Scientist: The target is a globin from Patella: MTTICNMGCGSSQNGTTGSETMLTKQDEELIRTSWAEFKNGDVVMDGLHMYYRFFETNPEAKEFFGFAKEGEVNAENNKFRAHVKNVFDIVGGAVDGMDNITEVKEICYDLGVRHKAYGVPSKYFKVVGNSLIYALDRKLHLDSNTKKAWVRLYSIIESEAKRGMAAA

The starting nanobody, numbered sequentially, is: QVQLQESGGGLVQPGGSLRLSCAASGSISKINEMGWYRQAPGKQREPVAISPSSGITNYAEPVKGRFTISRDNAQNKVYLQMNSLKPEDTAVYYCWLLDLGRRRQSWGQGTQVTVSS

A model of the two together, with the target as the first chain:
Amino acid sequence: MTTICNMGCGSSQNGTTGSETMLTKQDEELIRTSWAEFKNGDVVMDGLHMYYRFFETNPEAKEFFGFAKEGEVNAENNKFRAHVKNVFDIVGGAVDGMDNITEVKEICYDLGVRHKAYGVPSKYFKVVGNSLIYALDRKLHLDSNTKKAWVRLYSIIESEAKRGMAAA
Amino acid sequence: QVQLQESGGGLVQPGGSLRLSCAASGSISKINEMGWYRQAPGKQREPVAISPSSGITNYAEPVKGRFTISRDNAQNKVYLQMNSLKPEDTAVYYCWLLDLGRRRQSWGQGTQVTVSS
Repeated sequence: MTTICNMGCGSSQNGTTGSETMLTKQDEELIRTSWAEFKNGDVVMDGLHMYYRFFETNPEAKEFFGFAKEGEVNAENNKFRAHVKNVFDIVGGAVDGMDNITEVKEICYDLGVRHKAYGVPSKYFKVVGNSLIYALDRKLHLDSNTKKAWVRLYSIIESEAKRGMAAA
Repeated sequence: QVQLQESGGGLVQPGGSLRLSCAASGSISKINEMGWYRQAPGKQREPVAISPSSGITNYAEPVKGRFTISRDNAQNKVYLQMNSLKPEDTAVYYCWLLDLGRRRQSWGQGTQVTVSS
């Protein structure tokens, strides 16, 4: 039995390195501004919708999450709230680290190594990323440029996590 | 900036138990995760057990049901209870933490665990 990662990272590994997926200064500004707005609300309660969406589209994935086996996946589940908090702390760390993305990449690479050891299928990194962006968009109604900026950030994270998973 | 001090390694017979301890000190802003990795001779370092500050602990497949991680967040300590030890558990065990505020991973110096008849 494997417990799923605190933050699902995922990306395409097809001939693209992290160096070719780059954040522009405009991307960084859009991400920082929208992240600040998201944090101004109740991050944990708004963040639960990431996993409501994730399990709606991938109900079989619940077997990889201890909190989903130990109770209902809802706001009253303390372990679910704790997991969401941890995931969004990692997201915040990535946002804070955009100006030195190398450090973020190293953390994401090791996150991938750990998930391989836990037995987690790599396909869930992309689905979790889509669910993260869904939760942000649900709360903030992101414009197209802001959504694309988040997709680029997540693709960097996903690429590094999958690279770590493949190397393990 | 962060110092990790492991203890509790040693020589034990197959089927035996050991308890590893690790204390984190120094300049720590926000510890997100703490845990244990191991490295057997000639192999790459691999994760063993990871405990986030909140949420569910994670175990590598080979140790599930035999090892238990626990954590004292107030003292920044992490423990690994290792039961039903096997020769393949022989390795240097490294304490590890992730400080998200500094975006830095830190490693201890390692403690040897040897499982031998």

Colleague: The structures and binding outcomes here all come from prediction, not measurement.

Scientist: The first round is Ser54Tyr/Leu100Tyr. Ser54 in CDR2 touches target Ala82, and Leu100 in CDR3 lies against target Asp89 and Ile90. Is predicted affinity enhanced over the starting reference?

Colleague: No, greatly diminished. No reliable complex emerges. Either aromatic ring could crowd the helical surface.

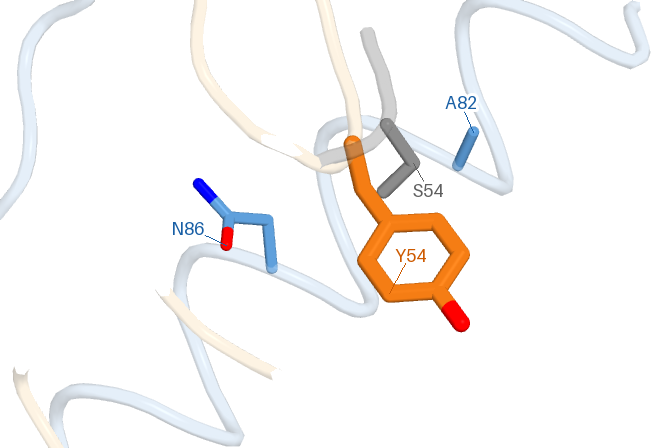
Ser54Tyr near target Ala82 and Asn86, with the old side chain gray, the new one orange and target residues blue. These views use one predicted model apiece and draw its polar contacts as dashes; the text counts only contacts that most of the models share.

Scientist: Glu33 in CDR1 forms a salt bridge with target Arg114. What verdict would you give Glu33Leu?

Colleague: Very unfavourable; predicted binding drops, with no dependable pose. Leucine cannot balance the arginine's charge, which probably matters here.

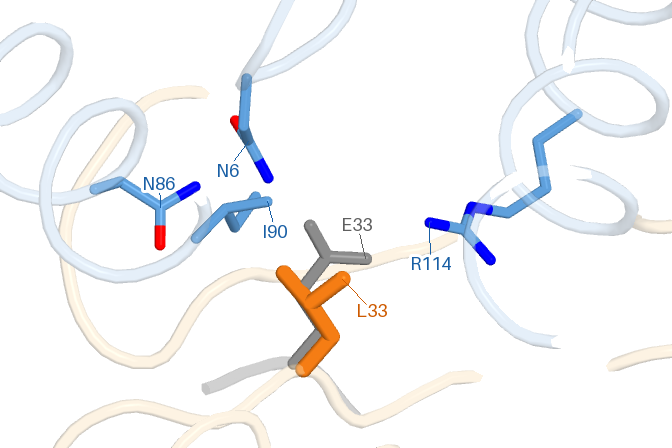
Glu33Leu overlaid on the reference pose, near target Ile90 and Arg114.

Scientist: Glu33Ser/Asn58Ala changes that same glutamate, plus a CDR2 residue resting on target Tyr118. In which direction does it push binding?

Colleague: Steeply downward in the prediction, and the placement is uncertain. Polarity without charge may be insufficient opposite target Arg114, though trimming Asn58 could also contribute.

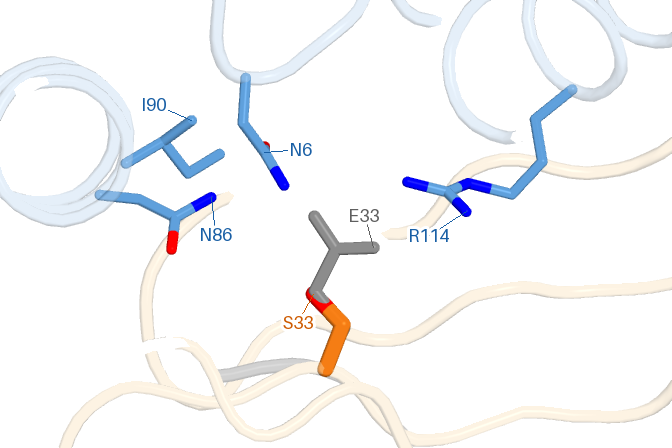
Glu33Ser overlaid on the reference pose, near target Ile90 and Arg114.

Scientist: In CDR2, Gly55 grazes target Ala82 and His83, while Ile56 contacts target Gly66 and Lys79. Evaluate Gly55Lys/Ile56Ser: better binder, worse or equivalent?

Colleague: A better predicted binder, and the new reference. Ser56 sits against target Ala82, which Lys55 only brushes. Binder Ser54 gains contact with target Asn86, while binder Tyr37 stops packing against target Arg114. A smaller residue at 56 may let the loop settle, but the two mutations are not separated here.

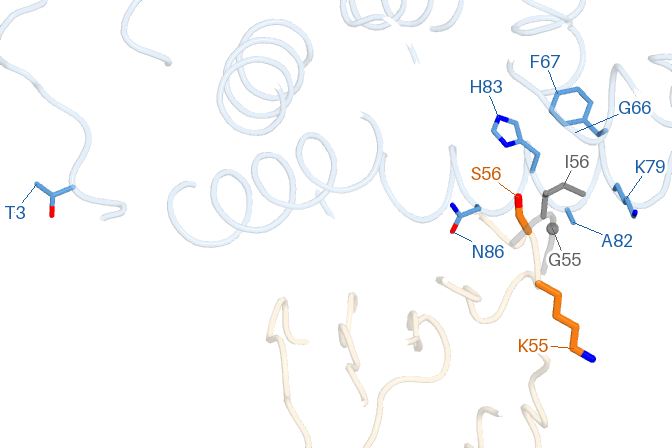
Gly55Lys/Ile56Ser near target Gly66, Lys79, Ala82 and Asn86.

Scientist: In CDR3, Arg103 touches target Gly97 and Ile107 and pairs with target Glu103. Arg104 has no lasting contact. Is Arg103Lys/Arg104Lys beneficial, detrimental or neutral?

Colleague: Detrimental to predicted binding. Lys103 keeps those neighbours and adds target Gly93, but the salt bridge disappears. Lys104 makes no stable contact. Arginine's longer reach and broad charged tip may suit target Glu103 better.

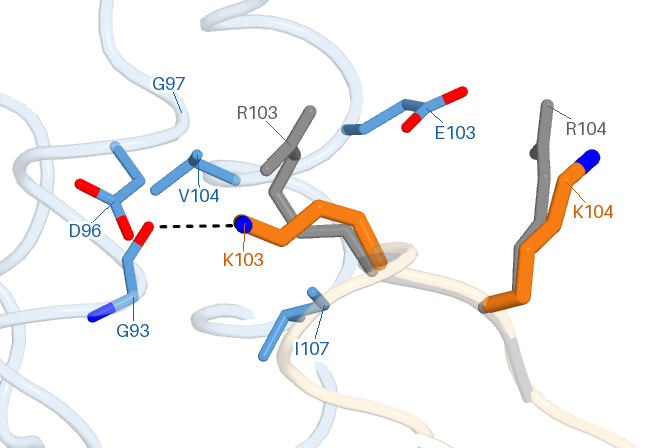
Arg103Lys/Arg104Lys near target Gly93, Gly97, Glu103 and Ile107.

Scientist: Ser56 rests on target Ala82, and Gln105 in CDR3 skims target Asp110. Does Ser56Thr/Gln105Leu enhance affinity?

Colleague: No, predicted affinity is much diminished, with no credible docking. Leucine puts a nonpolar group beside an acid, and threonine adds bulk near the helix. Either could be responsible.

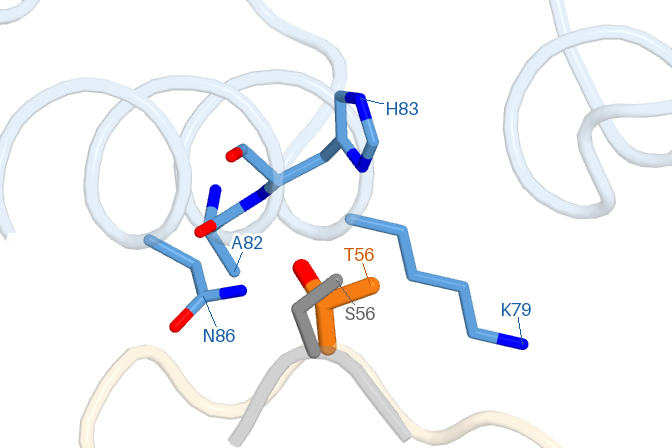
Ser56Thr overlaid on the reference pose, near target Ala82 and His83.

Scientist: Ser56Val/Arg103Glu alters the contact with target Ala82 and the bridge to target Glu103. Your verdict?

Colleague: Strongly unfavourable; modelled binding falls and the pose is unresolved. Two facing glutamates should repel. Valine's share is unclear, especially since the larger isoleucine is accommodated in the starting design.

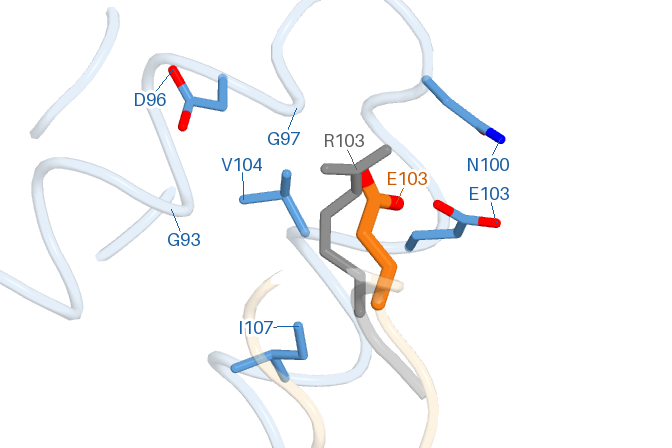
Arg103Glu overlaid on the reference pose, near target Asp96 and Glu103.

Scientist: Arg103Lys/Arg104Gly changes the partner of target Glu103 and its contact-free neighbour. Which way does binding move?

Colleague: Far downward, as computed. Lys103 scarcely reaches target Glu103, Gly104 holds no contact, and framework Lys64 loses its hydrogen bond to the backbone of target Tyr118. Glycine may loosen CDR3, compounding the lost salt bridge.

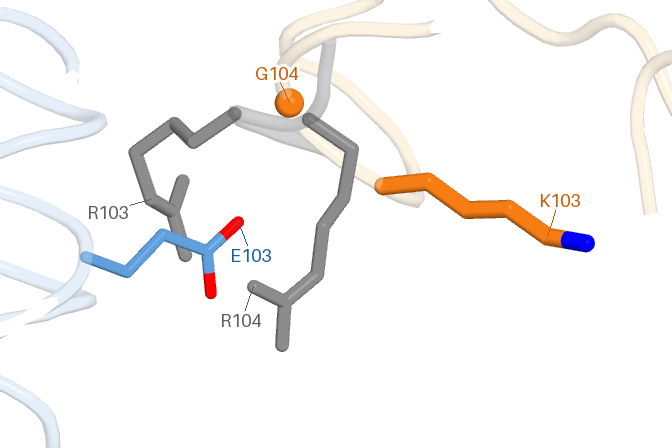
Arg103Lys/Arg104Gly near target Glu103, with the reference binder overlaid on the new pose.

Scientist: Pro52 in CDR2 lies against target Asn86, while Arg104 has no regular partner. Is Pro52Leu/Arg104Lys better, worse or equivalent?

Colleague: A far worse predicted binder, lacking a trustworthy pose. Leucine may be awkwardly large beside target Asn86, although this pair alone cannot establish that.

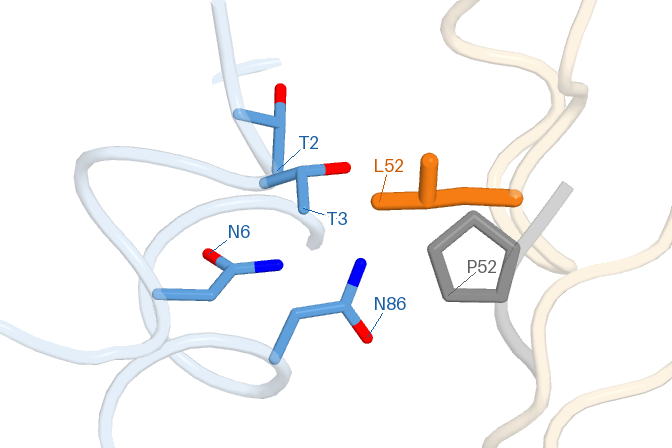
Pro52Leu near target Thr2, Asn6 and Asn86.

Scientist: Ser56Pro/Arg104Lys replaces the serine on target Ala82 and that same unpartnered arginine. Which label fits?

Colleague: Severely detrimental in the prediction, which finds no convincing arrangement. Proline restricts the backbone and removes an amide hydrogen, so it could distort CDR2.

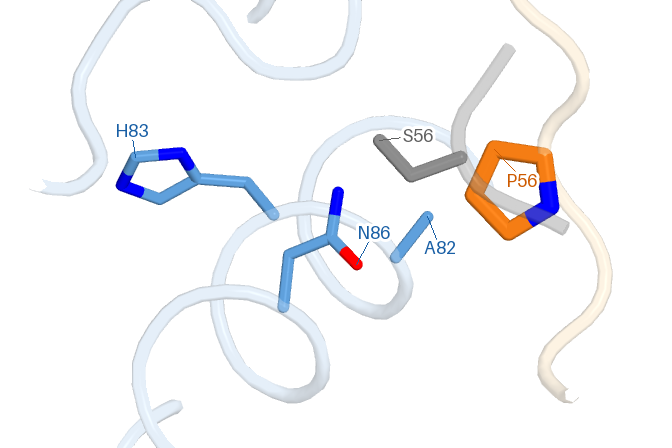
Ser56Pro near target Ala82, His83 and Asn86.

Scientist: Now Arg104Lys alone, where the arginine has no persistent target contact. Is affinity enhanced?

Colleague: Yes, predicted affinity is enhanced, and this becomes the reference. Lys104 is equally unengaged, though binder Tyr37 regains its packing against target Arg114. The contacts at 104 do not explain the gain. The result does implicate Arg103Lys, Pro52Leu and Ser56Pro in the earlier losses alongside this mutation.

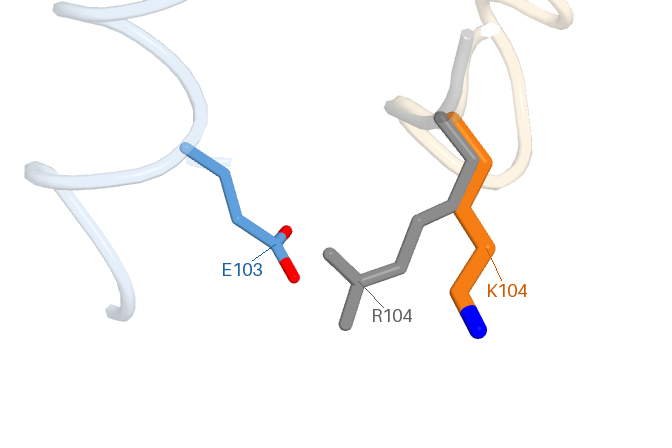
Arg104Lys shown with target Glu103.

Scientist: Ser53 in CDR2 makes no consistent target contact. What is your verdict on Ser53Lys?

Colleague: Very unfavourable; expected binding goes down, without a well-defined complex. No lost contact accounts for it. A long, charged side chain may disturb the loop.

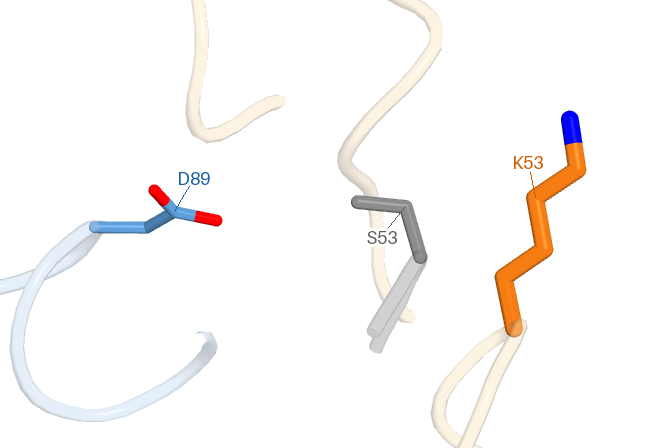
Ser53Lys shown with target Asp89.

Scientist: Gln105 lightly touches target Asp110. Where does Gln105Glu push binding?

Colleague: Sharply downward in the model, leaving the placement in doubt. The size hardly changes, so repulsion from target Asp110 is the likely cause.

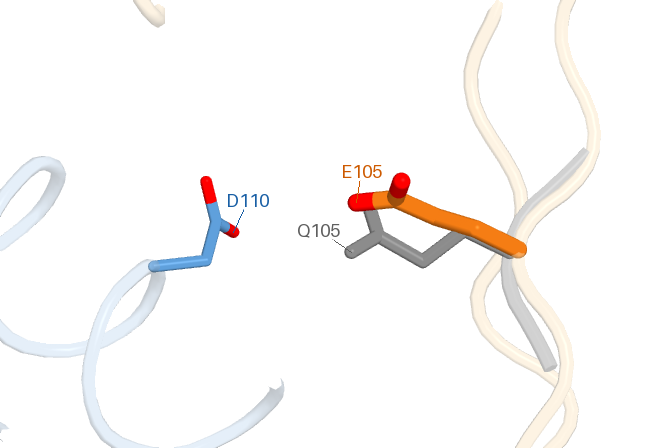
Gln105Glu overlaid on the reference pose, near target Asp110.

Scientist: Pro52 contacts target Asn86, and Gly101 in CDR3 has no steady partner. How do you evaluate Pro52Leu/Gly101Arg?

Colleague: A much worse predicted binder. Leu52 still meets target Asn86, and Arg101 bridges to target Asp96 but approaches the like-charged target Lys39. Binder Lys30 and Asn32 gain polar bonds to target Asp89, and binder Ile50 reaches target Tyr118. However, binder Ile31 leaves target Asp89, binder Ser54 leaves target Lys85, and binder Tyr37 loses its hydrogen bond to target Asp110. The rearrangement apparently costs more than the new bonds repay, and either mutation could drive it.

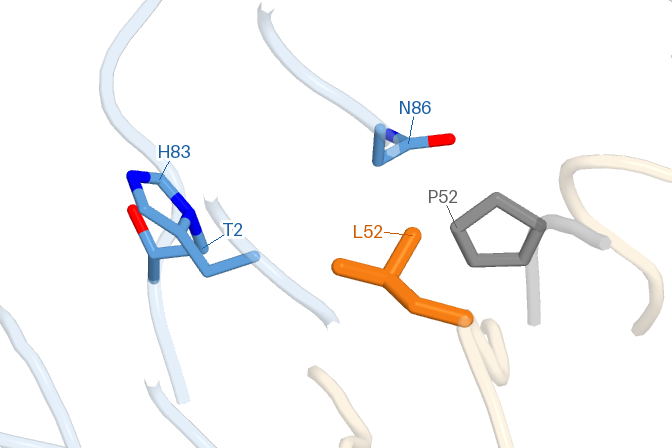
Pro52Leu near target Thr2, His83 and Asn86.

Scientist: Pro52Ser/Lys55Gly changes the proline on target Asn86 and a lysine that now has no stable contact. Beneficial, detrimental or neutral?

Colleague: Beneficial for predicted binding, so it becomes the reference. Ser52 keeps the contact with target Asn86, and Gly55 brushes target Ala82. Binder Ser54 gains packing against target Ala82 and binder Leu100 against target Asp89, while binder Trp96 leaves target Arg114. Small, flexible residues may fit CDR2 to the helix, though neither mutation can take sole credit.

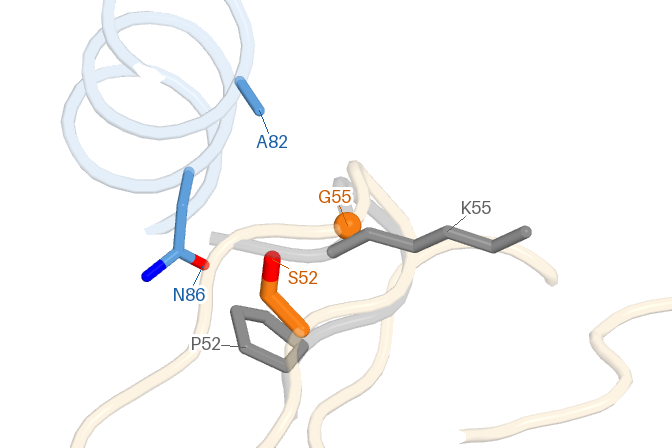
Pro52Ser/Lys55Gly near target Ala82 and Asn86.

Scientist: Which design is best overall?

Colleague: This last one, carrying Pro52Ser/Ile56Ser/Arg104Lys, with position 55 back to glycine. Its interface is confidently modelled, and its predicted binding is far better than at the start: QVQLQESGGGLVQPGGSLRLSCAASGSISKINEMGWYRQAPGKQREPVAISSSSGSTNYAEPVKGRFTISRDNAQNKVYLQMNSLKPEDTAVYYCWLLDLGRRKQSWGQGTQVTVSS

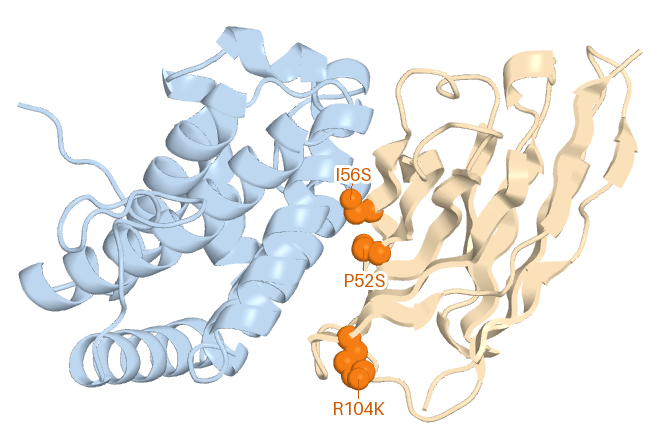
The final complex, with the target pale blue, the binder pale orange and side chains differing from the start as orange spheres.

Scientist: What does this target want from a binder?

Colleague: The predictions favour two salt bridges: binder Glu33 to target Arg114, and binder Arg103 to target Glu103, where even lysine falls short. They also favour a compact CDR2, with serines at 52, 54 and 56 along target Ala82, Lys85 and Asn86. Binder Lys104 is preferred to arginine, for unclear reasons.

Other contacts appear supportive, though none is tested alone. Binder Ile31 and Leu100 cover target Asp89, with Leu100 also on target Ile90, and binder Leu98 meets target Ile107. Binder Tyr37 hydrogen-bonds to target Asp110 and joins binder Pro47 and Ile50 around target Arg114. Binder Asn58, Ala60, Glu61 and Lys64 hold target Ala117 and Tyr118, partly through backbone hydrogen bonds.

The predictions argue against removing the binder's charge at 33, placing acids opposite target Glu103 or Asp110, and giving CDR2 leucine at 52, lysine at 53 or proline at 56.